# A nanobody against a CRISPR type III-associated protein

The nanobody covered a patch of strands, neighbouring helices and loops on its target, a CRISPR type III-associated protein domain-containing protein from Gammaproteobacteria. All structures and changes in binding came from computation, not experiment.

Target sequence: MIKSIQVMLTFDLRSEWHLGSGREGGAYADNLVQKNPDGLPIINGKTIKGLLRQAFNDANKYQWFPDADVDTIEHLFGREGTDLIASGALKCDSASLNLAEQHYFKENPSAIGHLYRVRHATAIDPQTGTAQDGSLRAMEVVIPMVMQSRLTLTTDNPKILKQFSKWLDLSLPLLCALGGKRRRGLGEVIVTATGQENY

Starting nanobody: QVQLVESGGGLVQPGGSLRLSCVASGFTIRTSTINWFRQAPGKEREFVAGVGTMPGLTYYADSVKGRFTVSRDDAKNTVYLQMNSLKPEDTGVYYCKRTWGTTPDDLWGQGTQVTVSS

A model of the two together, with the target as the first chain:
Amino acid sequence: MIKSIQVMLTFDLRSEWHLGSGREGGAYADNLVQKNPDGLPIINGKTIKGLLRQAFNDANKYQWFPDADVDTIEHLFGREGTDLIASGALKCDSASLNLAEQHYFKENPSAIGHLYRVRHATAIDPQTGTAQDGSLRAMEVVIPMVMQSRLTLTTDNPKILKQFSKWLDLSLPLLCALGGKRRRGLGEVIVTATGQENY
Amino acid sequence: QVQLVESGGGLVQPGGSLRLSCVASGFTIRTSTINWFRQAPGKEREFVAGVGTMPGLTYYADSVKGRFTVSRDDAKNTVYLQMNSLKPEDTGVYYCKRTWGTTPDDLWGQGTQVTVSS
């Protein structure tokens, strides 16, 4: 019998953070962050699913999960190399601001710009480990905030239905930074899960 | 048990001040937006002020702007509403409401009465 479980993830973003959109902003910044059509920051659902897959793989490699294996990971997240949005039993919505904050910015669009900063960094030559002259890069970052995403697991596998919440709770502490390589002072996050936040 | 409890209401003369408290238990306010609403007799609840999750994000209804200040103390799990220069039209029951997540959430306190009268 196919069943669904919904879990709410809370992303408590403790420092400035950057999740690239793949777009450049000309003179303003070289790397822009992910945004929704209203200009508010988001964490794309594909990004969340990828971060969760990595955390699950790491927890499973450390043997923290009873009865989980590579087939379990593929069931939840799909096979590597496929479109993750349409594959796997786990659907990850994009994370966004709570409804009250979304409403505030809808009523006060001039305030949206205050959510973003531009940071400048010199590129590091990977061969020498030293700064490259003339390589100053401008990167858009988002201020600290709290965002939520809904996860939906839909499956007929009774082991996965029974264990998913525990596997998630064990894996989430491994998700402690957003962005590429774990850089100190950028992207610090605490992620928690609850199926009981709607009181 | 998850709940919000308001306190600090009372009877005050016009021009006076009161400080309301909204204490949360069973969850942390750190990850929630907390809004104050008020309801005068025979009227619908109206928004007064709110505090979001971001540093420094506070916002106010036009009718109270400049007179009321909202703040949060995450260590005490409490939101405050400082009400100055009170007017008779500020009379009502004051409620705090939690908003958490991307779906409607109706966690409300019981309310505290504020009466501004000579």

Numbering ran sequentially along each chain, not by an antibody scheme. At the start, the binder's CDR1 lay across target Thr10 and Asp12, CDR2 met target Glu101 and a hydrophobic patch around Phe105, and CDR3 reached target Leu99, Met8 and Gln148.

## CDR2 and CDR3 across the helices and strands

The model predicted that L57Y with W100Y left the interface about as strong as before. Binder Leu57 had rested on target Tyr104, whereas Tyr57 only grazed the hydrophobic patch. Binder Tyr100 kept tryptophan's contacts with target Met8 and Gln148, lost Thr194 and hydrogen-bonded to Thr10, suggesting that a smaller aromatic ring could serve there. The starting design remained the current lead.

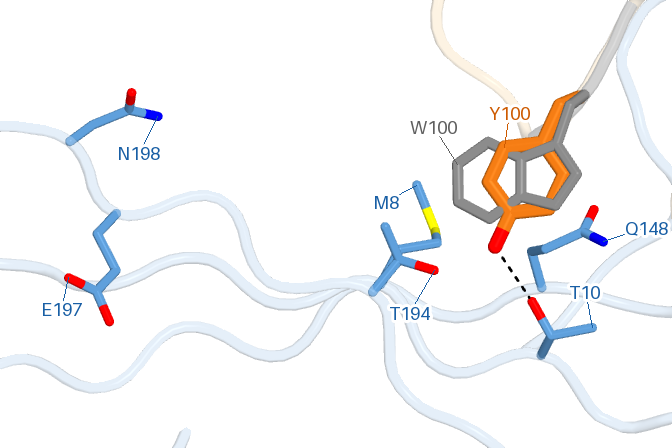
W100Y near target Met8, Thr10 and Gln148, with the old side chain gray, the new one orange and target residues blue. Only one of the repeated predictions is pictured each time, with dashes for its possible hydrogen bonds; the text follows the consensus of the predictions, so the two can differ.

The likely effect of P55R with R98W was much weaker predicted binding. Binder Pro55 had brushed target Pro144, while Arg55 found no lasting partner, and binder position 98 had none before or after. Binder Arg30 also stopped leaning on target Arg14. These small shifts did not explain so large a drop.

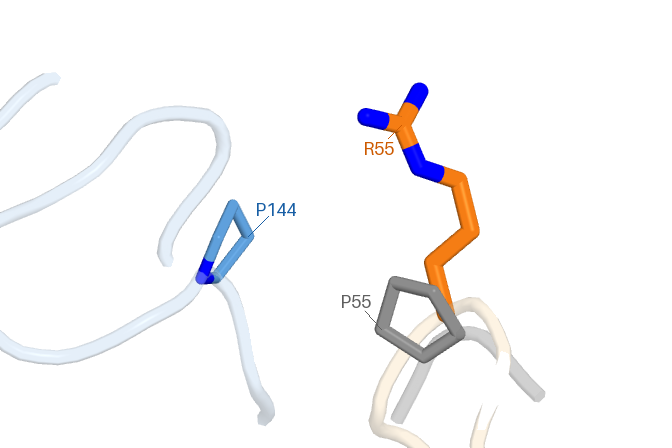
P55R beside target Pro144.

With T53Y and W100N in place, the binder was expected to bind far worse. Binder Thr53 had hydrogen-bonded to target Glu101 and nestled against Val146, while binder Trp100 had covered target Met8, Gln148 and Thr194. The variant could not be placed reliably, so crowding by tyrosine and loss of the aromatic surface were only possible explanations.

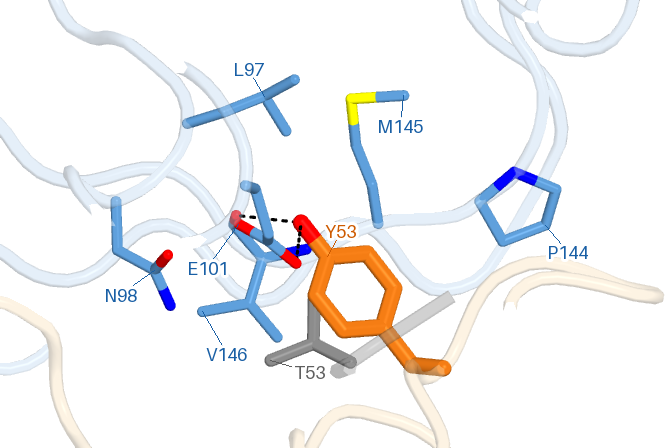
T53Y among target Glu101, Met145 and Val146.

The computed effect of M54P with W100D on affinity was detrimental. Binder Met54 had reached target Leu97, Phe105, Leu115, Ile143 and Met145, but the shorter proline retained only Leu115 and Met145. Binder Asp100 offered a backbone hydrogen bond to target Gln148 in place of tryptophan's packing, and binder Gly101 lost its backbone bond to target Leu99. Reduced hydrophobic contact at either site could have contributed.

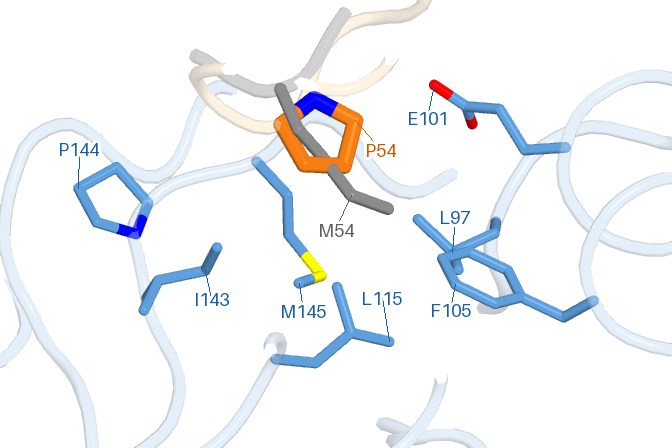
M54P among target Leu97, Phe105, Leu115, Ile143 and Met145.

The model predicted that G52R with D105Y greatly weakened the interface. Binder Gly52 had lightly touched target Glu101, and binder Asp105 had made no stable contact. No dependable arrangement emerged for the variant. Arginine may not have fitted where glycine sat, but neither mutation was tested alone.

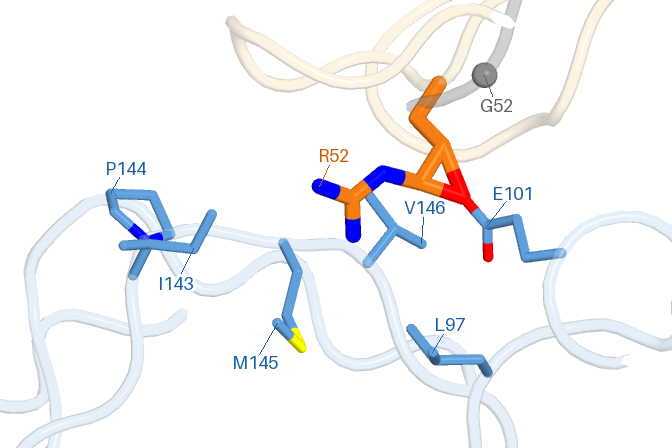
G52R near target Leu97, Glu101 and Met145.

## CDR1 on the strand carrying target Asp12

The expected effect of R30H with T31L was stronger binding. Binder Arg30 had formed a salt bridge with target Asp12 but also lay against the like-charged target Arg14. His30 hydrogen-bonded to and rested on that aspartate, plausibly keeping a polar link with less repulsion. Binder Leu31 preserved threonine's packing against target Thr10 and Val146 and extended it to Asp12, while binder Thr53 gained a hydrogen bond to the target's Val146 backbone. Both mutations were carried forward in the current lead, their separate contributions unknown.

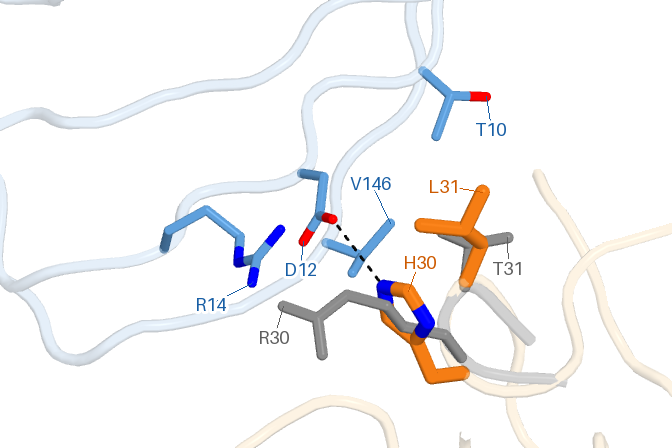
T31L and R30H with target Thr10, Asp12, Arg14 and Val146.

Carrying L31Q and T102R, the binder was predicted to bind far worse than the current lead. Binder Gln31 still met target Thr10 and Val146 but no longer Asp12. Binder Arg102 hydrogen-bonded to target Ser96, which threonine had only skimmed. A polar amide may have suited the strand less well than leucine, though the contacts hardly accounted for the size of the loss.

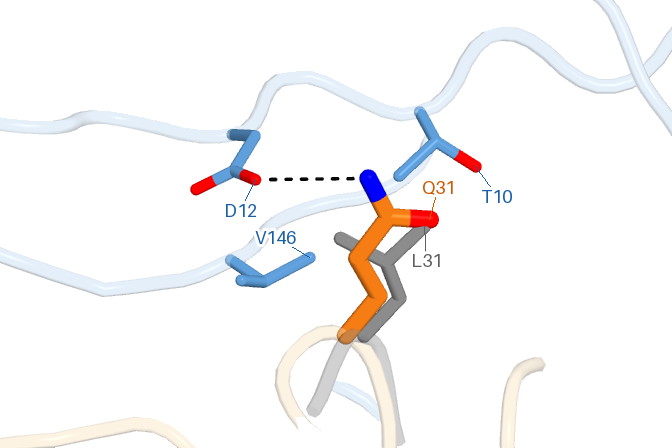
L31Q with target Thr10, Asp12 and Val146.

## CDR3 near target Leu99, Gln148 and the C-terminus

The modelled effect of W100Q with G101Q on affinity was strongly detrimental. Binder Trp100 had pressed against target Met8 and Gln148, whereas Gln100 made only glancing contact. Binder Gln101 gained a hydrogen bond to target Ser96 but gave up glycine's backbone pairing with target Leu99, and binder Thr99 came away from target Asn98 and Leu99. The new polar contact apparently could not replace the aromatic packing and close backbone fit.

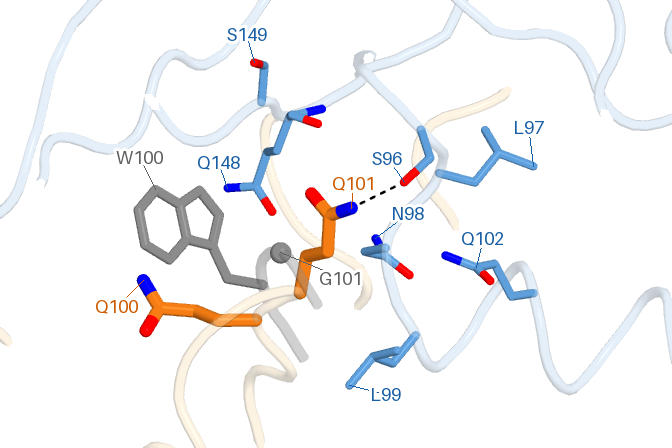
G101Q and W100Q near target Ser96, Leu99 and Gln148.

According to the model, I29V with D105N strengthened the predicted interface. Binder position 29 had no lasting target contact with either side chain. Binder Asn105 just reached target Tyr199, where aspartate had had no partner. The larger changes were indirect: binder Arg98 hydrogen-bonded to that tyrosine's backbone, binder Trp100 settled against the same residue, and binder Thr102 met target Gln148, although binder Thr99 left target Asn98. Removing a negative charge may have let the target's C-terminus approach, but a role for Val29 could not be excluded. Both mutations joined the current lead.

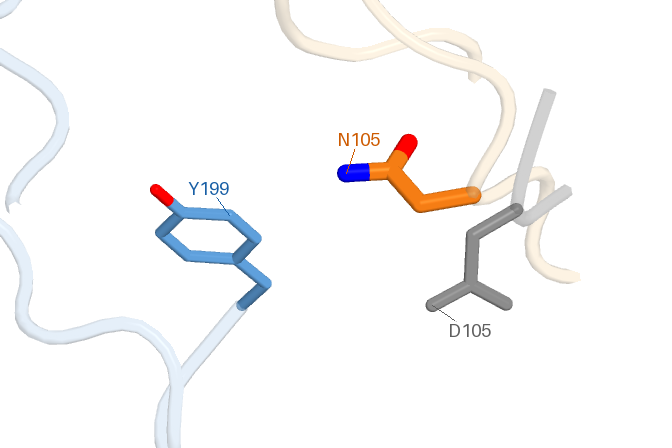
D105N beside target Tyr199.

The likely result of Y59K with G101A was weaker computed binding. Binder Lys59 kept tyrosine's contact with target Tyr104 and added a salt bridge to target Glu107. Binder Ala101 retained the backbone pairing with target Leu99 but lost glycine's bond to target Gln148, which bonded to the binder's Trp100 backbone instead. The contacts did not clearly explain the decline; the loop may have depended on glycine's flexibility.

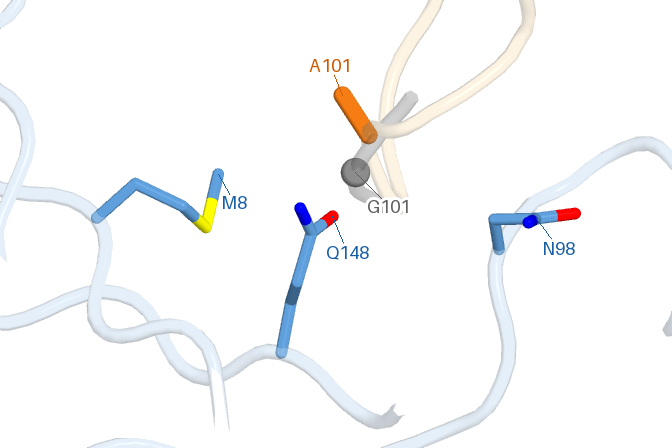
G101A near target Met8, Asn98 and Gln148.

## Around target Glu101, Tyr104 and the adjoining surface

With T53D and L57I in place, the binder was expected to bind much worse. Binder Thr53 had linked target Glu101 and the Val146 backbone through hydrogen bonds, and binder Leu57 had rested on target Glu101 and Tyr104. The variant's position on the target was uncertain. Repulsion between the new aspartate and the glutamate was plausible, although the branched isoleucine might also have fitted poorly.

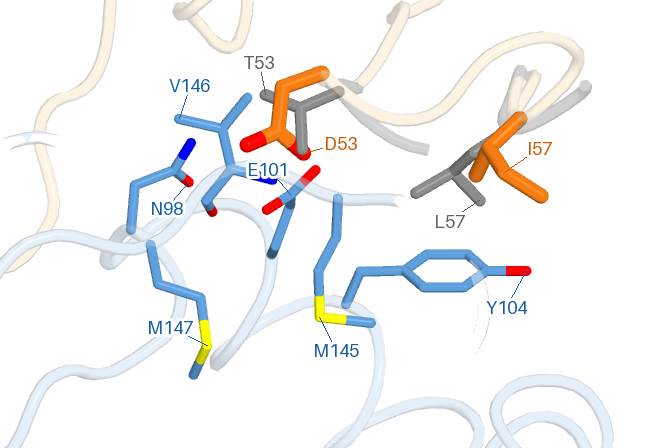
T53D and L57I laid onto the earlier design's pose, near target Glu101, Tyr104 and Val146.

Essentially no effect on affinity was expected from Y59D with T103I. Binder Asp59 stayed against target Tyr104, as tyrosine had. Binder Thr103 had only grazed target Leu99 and Arg150, while Ile103 lay against target Met8 and Tyr199. The added hydrophobic contact brought no net gain in this pairing, and the current lead was kept.

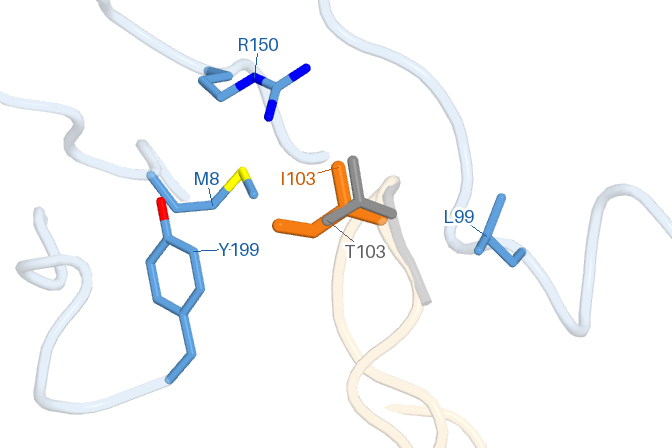
T103I among target Met8, Leu99, Arg150 and Tyr199.

The model predicted that L31W with T53E sharply weakened the interface. Binder Leu31 had fitted over target Thr10, Asp12 and Val146, with binder Thr53 touching the same valine. No trustworthy pose was obtained. Tryptophan may have been too bulky, and glutamate would have brought extra length and a like charge toward target Glu101.

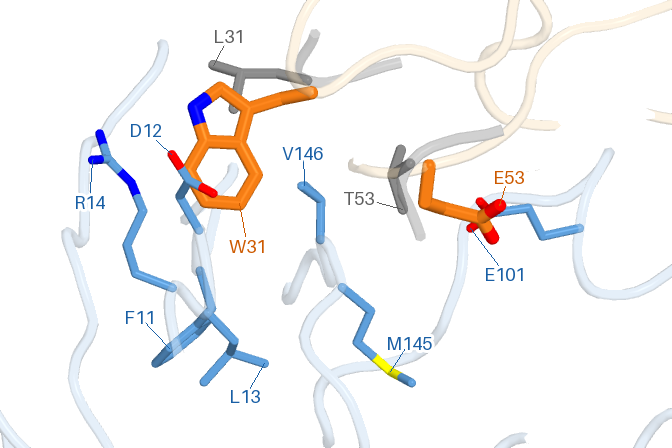
L31W and T53E laid onto the earlier design's pose, near target Asp12, Glu101 and Val146.

The expected consequence of S32I with P104V was far weaker binding. Binder Ser32 had made slight contact with target Asn98, and binder Pro104 had sat against target Leu99. The variant had no well-defined placement. Added bulk in CDR1 or loss of proline's rigidity in CDR3 might have reshaped the loops.

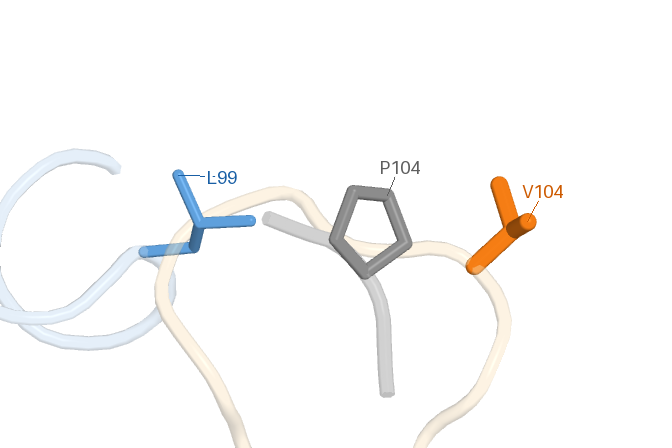
P104V laid onto the earlier design's pose, beside target Leu99.

Bearing T53I and W100S, the binder was predicted to bind far worse. Isoleucine kept the branching of binder Thr53 but lacked its hydroxyl for bonding near target Glu101 and Val146. Serine removed the rings that had covered target Met8, Gln148, Thr194 and Tyr199. The modelled complex was too uncertain to show new contacts, and either loss could have mattered.

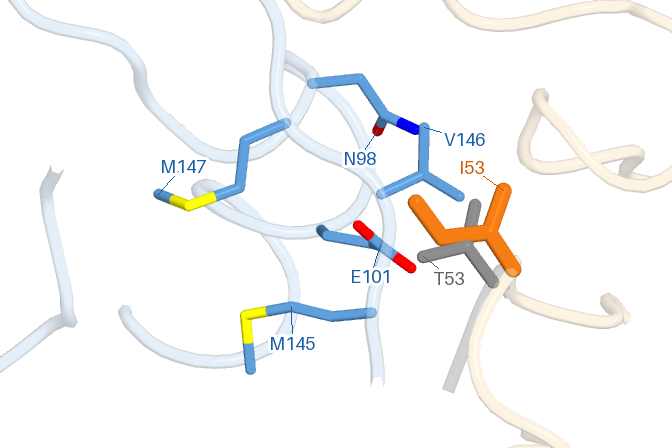
T53I laid onto the earlier design's pose, near target Glu101 and Val146.

## The interface as a whole

The best design carried I29V, R30H, T31L and D105N. Its interface was modelled with confidence, and its predicted binding was far better than the starting nanobody's.

Final nanobody: QVQLVESGGGLVQPGGSLRLSCVASGFTVHLSTINWFRQAPGKEREFVAGVGTMPGLTYYADSVKGRFTVSRDDAKNTVYLQMNSLKPEDTGVYYCKRTWGTTPNDLWGQGTQVTVSS

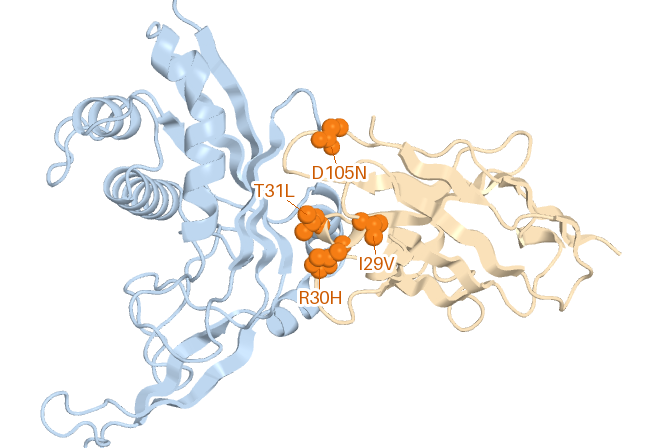
The final complex, with the target pale blue, the binder pale orange and side chains that differ from the start as orange spheres.

In CDR1, the predictions favored histidine at binder position 30 together with leucine at 31, pairing a hydrogen bond to target Asp12 with aliphatic packing and avoiding a full positive charge beside target Arg14. In CDR2, they favored small, hydroxyl-bearing Thr53 between target Glu101 and Val146, and long, hydrophobic Met54 in the patch around target Phe105. In CDR3, they favored an aromatic residue at 100 over target Met8 and Gln148, glycine at 101 against the target's Leu99 backbone, and neutral Asn105, tested only alongside binder Val29.

Binder positions 57, 59 and 103 each tolerated a substitution. The predictions disfavored variants with larger or acidic residues at 53, nonaromatic polar residues at 100, or replacements of binder Gly52, Pro55, Gly101 or Pro104, and an added hydrogen bond or salt bridge did not guarantee a gain. Because the mutations came in pairs, each of these single-position preferences remained an inference.